The target is calmodulin-like protein 7 from Pectinidae, possibly a single domain of it.

Target sequence: MANTNILTADDLKRIKTTFREIDGNGDGRLTKHELKRACKTMGVRVKREHMTSMLSSMEKCEKEYLTFREFDAFMRDVLEAQIVEDRYLKDVFASMDENGDGHATHDEIAKALGISLDVALEMIGDADKNGDGKLNFKEFTELYRRQND

Starting minibinder sequence: SLEGLSPEEKQEAKLEKNLKIAMIRPNILIIKLILKKGKVTEEDKKIIIKASEEIIKLLKEIQ

A model of the two together, with the target as the first chain:
């Protein structure tokens, strides 16, 4: 059996709870503004293009609101994309961190990504908040997440 | 596609699409970093071309 069910029961429960909390008048509908709040409440990194695509679809269909079914489908897609991305980034970082100490040097980054040392140093300079000249996994993932600055 | 795929096959296709989109991002980041440093060497041009080719390849594999 293929393992295609990557959402947990807790994830599904959070979607329901978030909808109920944001649906202030209890009419079973979320406005576009409430959708943005719901994504923030879930702690989900909704890319600008995902939100734009959903809002455009609502406008094209002359929808002012999302039902729970539509919200649930949207949030499942967003969470699944986030999980796949996080797994990929973990694998990429593991390939850089050859000795398993939780840090990648500019040499390791350059080798793993096929870039020059000066580009690897630029990457560290953008992400290295503690000034140790290395990237940990959190710093690495934050760099990827800033691509939509 | 809607070509008679089972729900499980549709889910697998969606997750694979998500993975390929995630694989595009490092290539975009590399290009952004090269342009940010302001000086584009001949080696940097080769790296940009390689990253661009990878993005094109991944995009062709999506749908």
């Amino acid at each position: 059996m293929a393992n295609t069910n990557i959402l947990t029961a807790d994830d599904l429960k959070r979607i329901k709870t978030t909808f109920r909390e944001i649906d202030g008048n209890g009419d079973g509908r979320l406005t576009k503004h409430e959708l943005k709040r719901a994504c923030k409440t879930m702690g989900v990194r909704v890319k600008r293009e995902h939100m734009t695509s959903m809002l455009s679809s609502m406008e094209k269909c002359e929808k002012e609101y999302l039902t729970f079914r539509e919200f649930d489908a949207f949030m499942r897609d967003v969470l699944e994309a986030q999980i796949v991305e996080d797994r990929y980034l973990k694998d990429v970082f593991a390939s850089m961190d050859e000795n398993g100490d939780g840090h990648a040097t500019h040499d390791e980054i350059a080798k793993a990504l096929g870039i020059s040392l000066d580009v690897a140093l630029e990457m560290i300079g953008d992400a290295d908040k503690n000034g140790d000249g290395k990237l940990n996994f959190k710093e690495f993932t934050e760099l990827y997440r800033r691509q939509n600055d | 596609s809607l070509e008679g795929l089972s729900p499980e096959e549709k889910q697998e296709a969606k997750l694979e699409k998500n993975l390929k989109i995630a694989m595009i991002r490092p290539n975009i980041l590399i290009i952004k970093l090269i342009l940010k440093k302001g000086k584009v060497t001949e080696e940097d041009k080769k790296i940009i071309i390689k990253a661009s080719e990878e993005i094109i390849k991944l995009l062709k594999e999506i749908q």

All structures are computed, and each effect on binding is a judgement drawn from a model's assessment of the interface rather than a measurement.

## Variant 1

Q11K and P26L have a strongly negative predicted effect relative to the starting design, which remains the running best. Binder Gln11 originally hydrogen-bonds to target Glu80 and the Thr4 backbone, while binder Pro26 rests against target Tyr88 and Tyr144. The variant cannot be placed reliably, and neither mutation can be singled out.

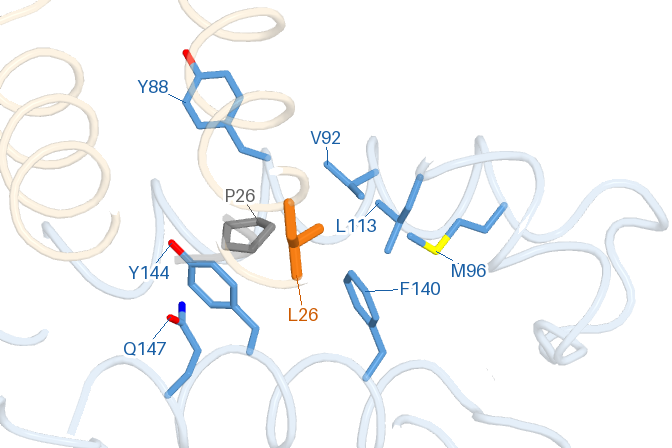
P26L near target Tyr88, Phe140 and Tyr144, with the old side chain gray, the new one orange and target residues blue. Throughout, dashed lines are the polar contacts of just the one model drawn; some don't hold up in repeat predictions, and the text doesn't count them.

## Variant 2

For P26Q with L29H, the predicted effect is strongly negative. Both sit in the binder's first helix, where Pro26 meets target Tyr88 and Tyr144 and Leu29 meets target Met123 and Leu143. No dependable pose emerges, perhaps because polar side chains suit this hydrophobic patch poorly.

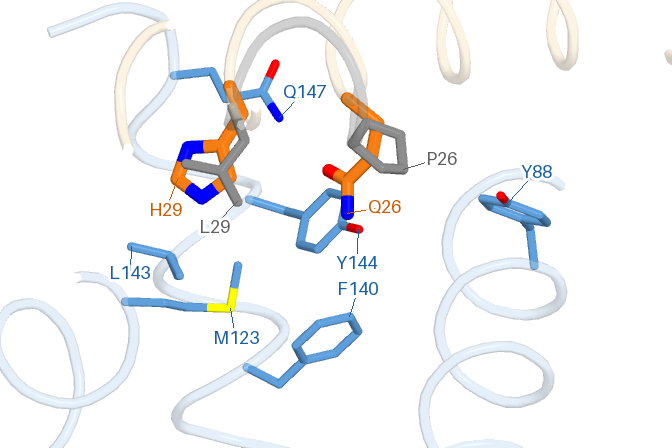
P26Q and L29H overlaid on the earlier pose, near target Tyr88, Met123, Leu143 and Tyr144.

## Variant 3

L15K and I30V give a large negative predicted effect. Binder Leu15 lies against target Thr4, Ile6 and Val84, and binder Ile30 against target Ile115. Adding charge at one site and shortening the other may weaken nonpolar packing, although the new arrangement is uncertain.

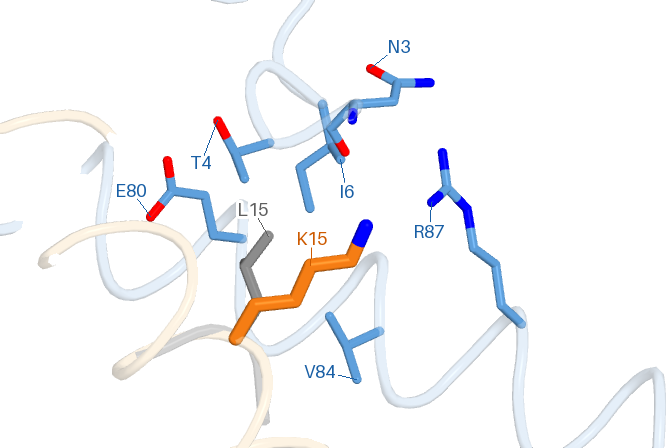
L15K overlaid on the earlier pose, near target Thr4, Ile6 and Val84.

## Variant 4

The predicted effect of E8I plus E12Q is strongly negative. In the running best, binder Glu8 only grazes target Thr4, while binder Glu12 leans on it. These modest contacts do not explain why the variant lacks a reliable pose.

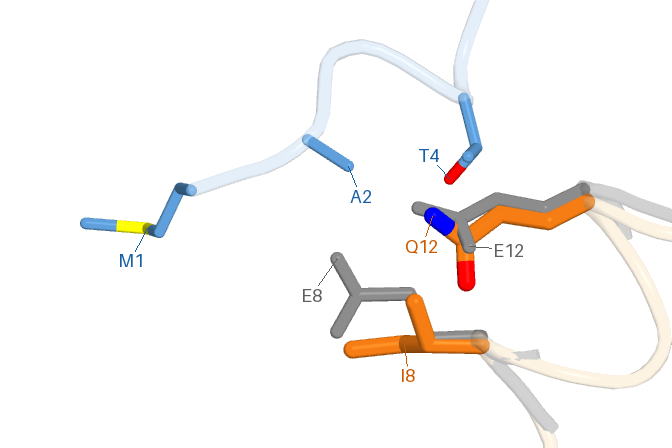
E8I and E12Q overlaid on the earlier pose, near target Met1, Ala2 and Thr4.

## Variant 5

L19R with R25L is strongly negative in the prediction, leaving the binder's placement unresolved. Binder Leu19 covers target Val84 and Tyr88, a surface probably ill suited to a charge. Binder Arg25, despite nearby target Lys47, forms salt bridges with target Glu49 and Glu85 that leucine cannot supply.

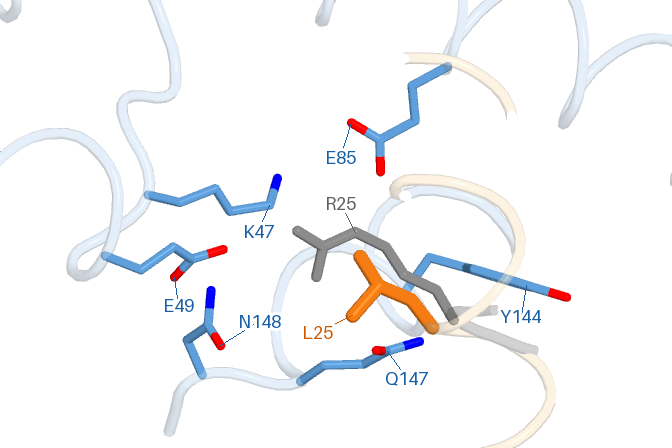
R25L overlaid on the earlier pose, near target Lys47, Glu49 and Glu85.

## Variant 6

L29V and L33K have a negative predicted effect. The original binder leucines together cover target Val119, Glu122, Met123 and Leu143. The variant adopts another pose in which neither replacement keeps a steady contact, suggesting that this packing helps position the helix.

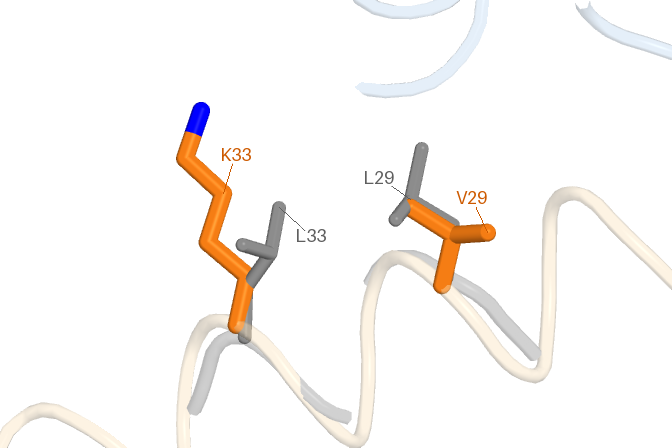
L29V and L33K, with the old binder overlaid on the new pose and no target residue close enough to draw.

## Variant 7

With R25S and L33N, the predicted effect is negative. Binder Arg25 gives up its salt bridges, and binder Leu33 its packing against target Val119, Glu122 and Met123. The binder shifts, and neither short polar replacement engages the target consistently.

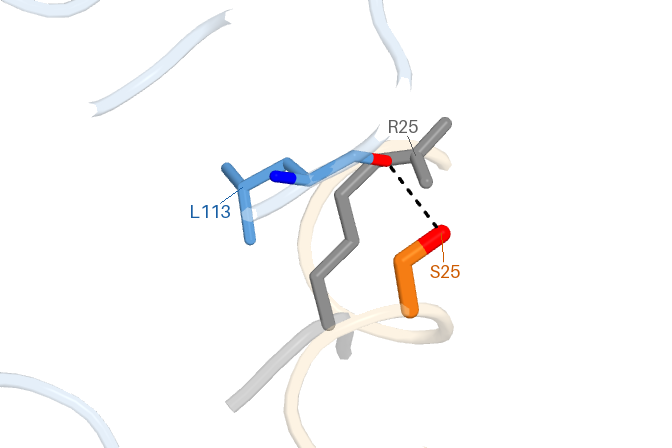
R25S near target Leu113, with the old binder overlaid on the new pose.

## Variant 8

L2N and N18Y have a positive predicted effect, and both enter the running best. Binder Tyr18 keeps the contacts of Asn18 with target Ala81 and Val84 and adds target Glu80, which binder Leu15 now also reaches. Binder position 2, in a loop, has no lasting contact before or after. The broad aromatic ring is therefore the likelier contributor, though it is not tested alone.

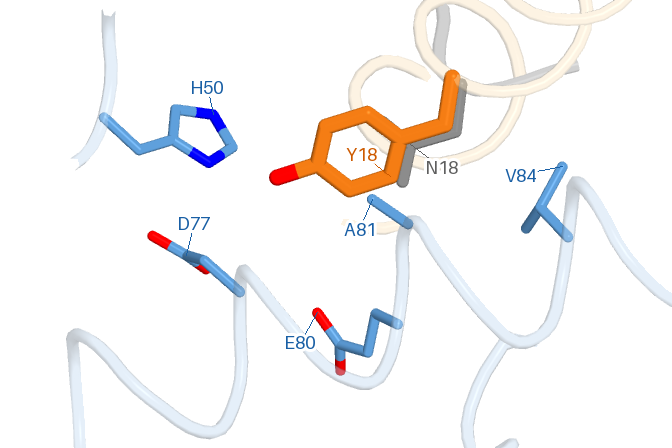
N18Y near target Glu80, Ala81 and Val84.

## Variant 9

E12H paired with E16M produces a large negative predicted effect. Binder Glu12 touches target Thr4, whereas binder Glu16 has no steady partner. The contacts leave the loss of a reliable pose unexplained, although variant 4 also replaces Glu12, removes two negative charges and fares similarly.

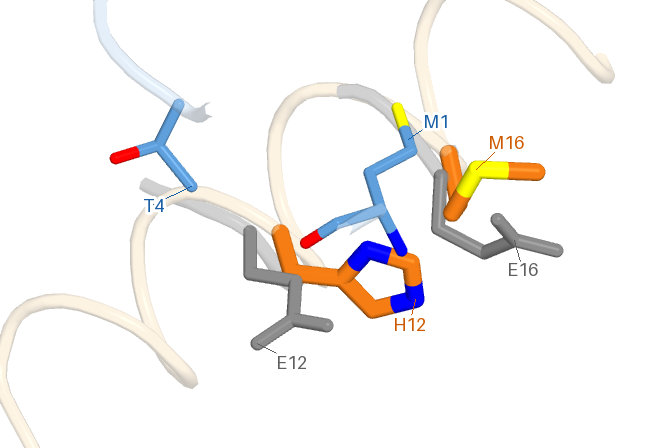
E12H and E16M overlaid on the earlier pose, near target Met1 and Thr4.

## Variant 10

The predicted effect of Y18E and M23F is strongly negative, with no trustworthy pose. Glutamate at binder position 18 could repel target Glu80. Phenylalanine may also fit against target Tyr88 less easily than the binder's flexible Met23.

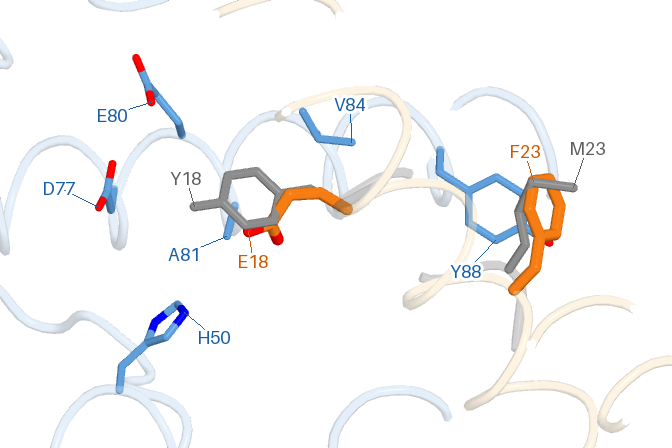
Y18E and M23F overlaid on the earlier pose, near target Glu80, Val84 and Tyr88.

## Variant 11

Y18I with I21T is roughly neutral in predicted effect, so neither is kept. Binder Ile18 contacts target Ala81 and Val84 but not Glu80, and binder Ala22 loses contact with target Glu85. Binder position 21 has no steady contact either way. An aromatic ring thus appears dispensable at position 18.

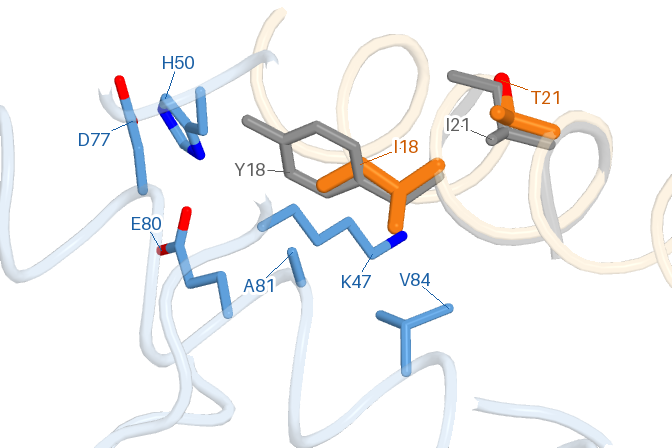
Y18I and I21T with target Glu80, Ala81 and Val84.

## Variant 12

For Y18L and I21P, the predicted effect is strongly negative, and the pose is uncertain. Leucine replaces the binder ring lying on target Glu80, Ala81 and Val84. Binder Ile21 has no steady target contact, but proline there could distort the first helix, a plausible cause given that the preceding variant tolerates changes at both sites.

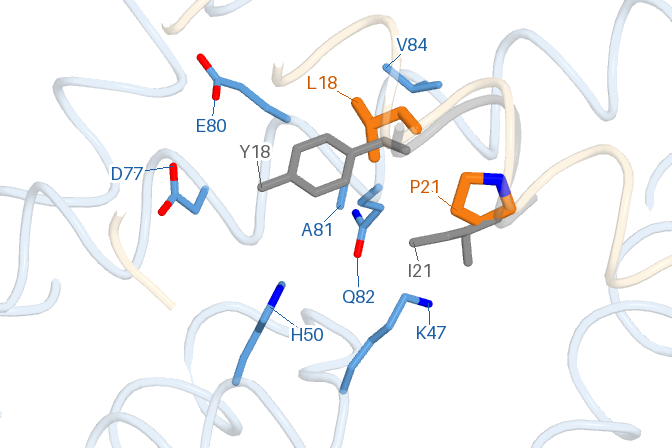
Y18L and I21P overlaid on the earlier pose, with target Glu80, Ala81 and Val84.

## Variant 13

L19K and D44N yield a negative predicted effect. Binder Lys19 retains target Val84 but loses Tyr88, and binder Lys32 loses its hydrogen bond to the target Gln147 backbone. In the binder's second helix, Asn44 removes a like charge near target Asp118 and only brushes target Ser116. Any electrostatic relief appears outweighed by the lost contacts.

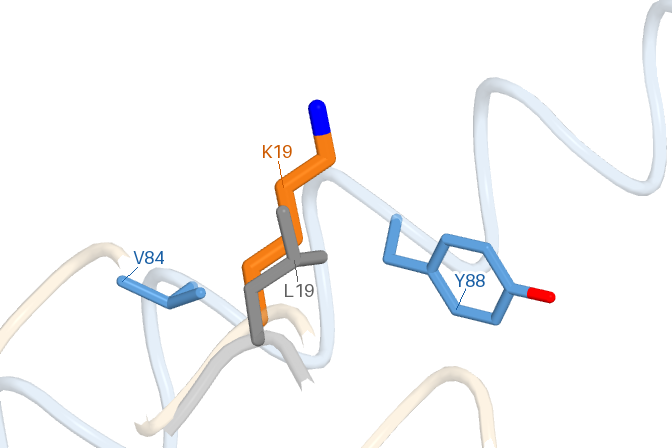
L19K near target Val84 and Tyr88.

## Variant 14

Combining K32P and I47E has a strongly negative predicted effect. Binder Lys32 hydrogen-bonds to the target Gln147 backbone, and binder Ile47 rests on target Ile115. The variant has no dependable placement, possibly because proline disrupts the first helix or glutamate brings charge to a nonpolar contact.

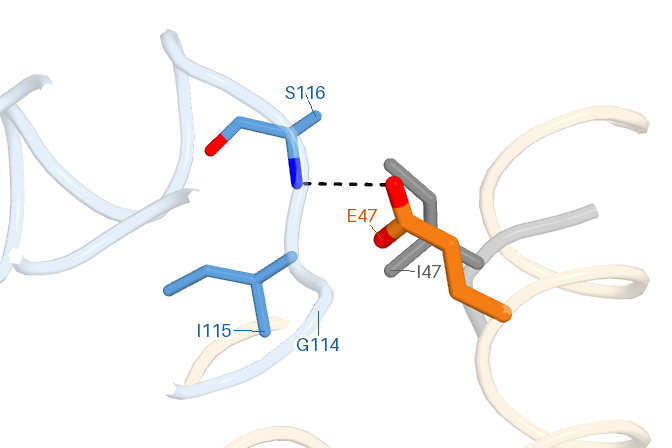
I47E near target Gly114, Ile115 and Ser116.

## Variant 15

L19E with A22P is strongly negative in the prediction, and the new contacts cannot be assigned. Glutamate puts a charge where binder Leu19 meets target Val84 and Tyr88. Binder Ala22 nestles against target Glu85 and Tyr88, with a backbone hydrogen bond to target Tyr144, and proline may bend this closely fitted stretch.

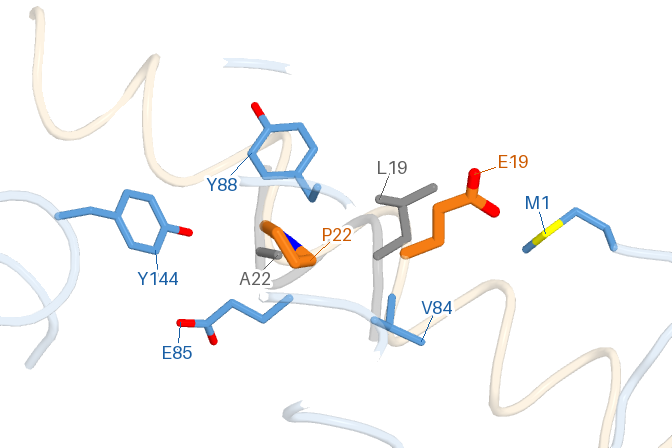
L19E and A22P near target Val84, Glu85, Tyr88 and Tyr144.

## Variant 16

E16K and Y18H carry a large negative predicted effect and give no reliable pose. Histidine may cover target Glu80, Ala81 and Val84 less well than binder Tyr18, yet the starting design tolerates a small, polar asparagine there. Charge reversal at binder Glu16 may therefore matter, despite its lack of steady contacts.

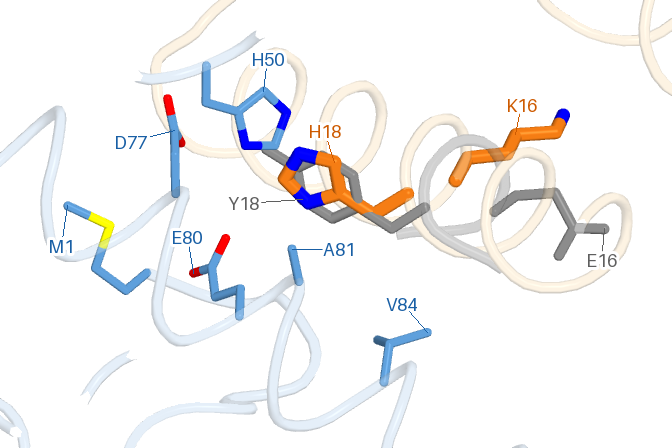
E16K and Y18H overlaid on the earlier pose, with target Met1, Glu80, Ala81 and Val84.

## Variant 17

The predicted effect of N2L and P26I is strongly positive, and both are kept. N2L restores the binder's original loop residue, still without steady contact. Binder Ile26 retains target Tyr88 and Tyr144 and additionally reaches Phe140. Elsewhere, binder Lys36 and Lys37 gain packing against target Asp126 and Glu122, respectively, while binder Leu19 loses target Val84 and binder Ala22 loses its hydrogen bond. Isoleucine plausibly fills the aromatic pocket better and allows a more regular helix than proline, although its contribution is not isolated.

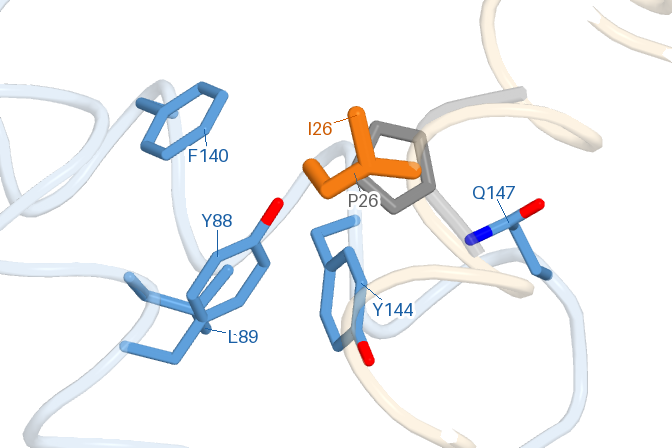
P26I near target Tyr88, Phe140 and Tyr144.

## Overall best design

Variant 17 is the overall best. It differs from the start by N18Y and P26I, which together have a strongly positive predicted effect, and its interface is modelled with confidence.

Final sequence: SLEGLSPEEKQEAKLEKYLKIAMIRINILIIKLILKKGKVTEEDKKIIIKASEEIIKLLKEIQ

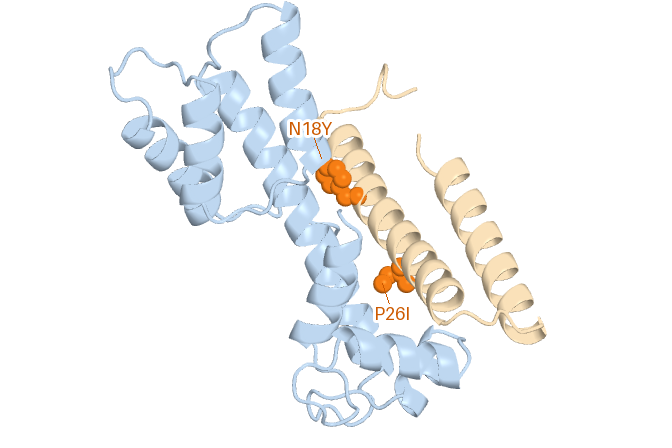
The final complex, with the target pale blue, the binder pale orange and the N18Y and P26I side chains as orange spheres.

## What the predictions favor

The predictions favor an unbroken first helix with a largely hydrophobic face. At its center, binder Ile26 fits among target Tyr88, Phe140 and Tyr144. Shape may matter here, since the leucine variant, which also changes Gln11, fares poorly. Tyrosine or isoleucine suits binder position 18, over target Ala81 and Val84. The best design also keeps leucines at 15, 19, 29 and 33, Ala22 and Met23 against target Tyr88, and isoleucines at 30 and 47 against target Ile115.

Polar contacts flank this face. Binder Gln11 and Glu12 meet target Thr4, while binder Lys14, Arg25, Lys36 and Lys37 pair with acidic target side chains.

The predictions disfavor charge at binder positions 15, 19, 33 and 47, proline at 21, 22 or 32, and replacement of Glu12, Glu16 or Arg25. Because every variant carries paired mutations, each of these single-position preferences remains an inference.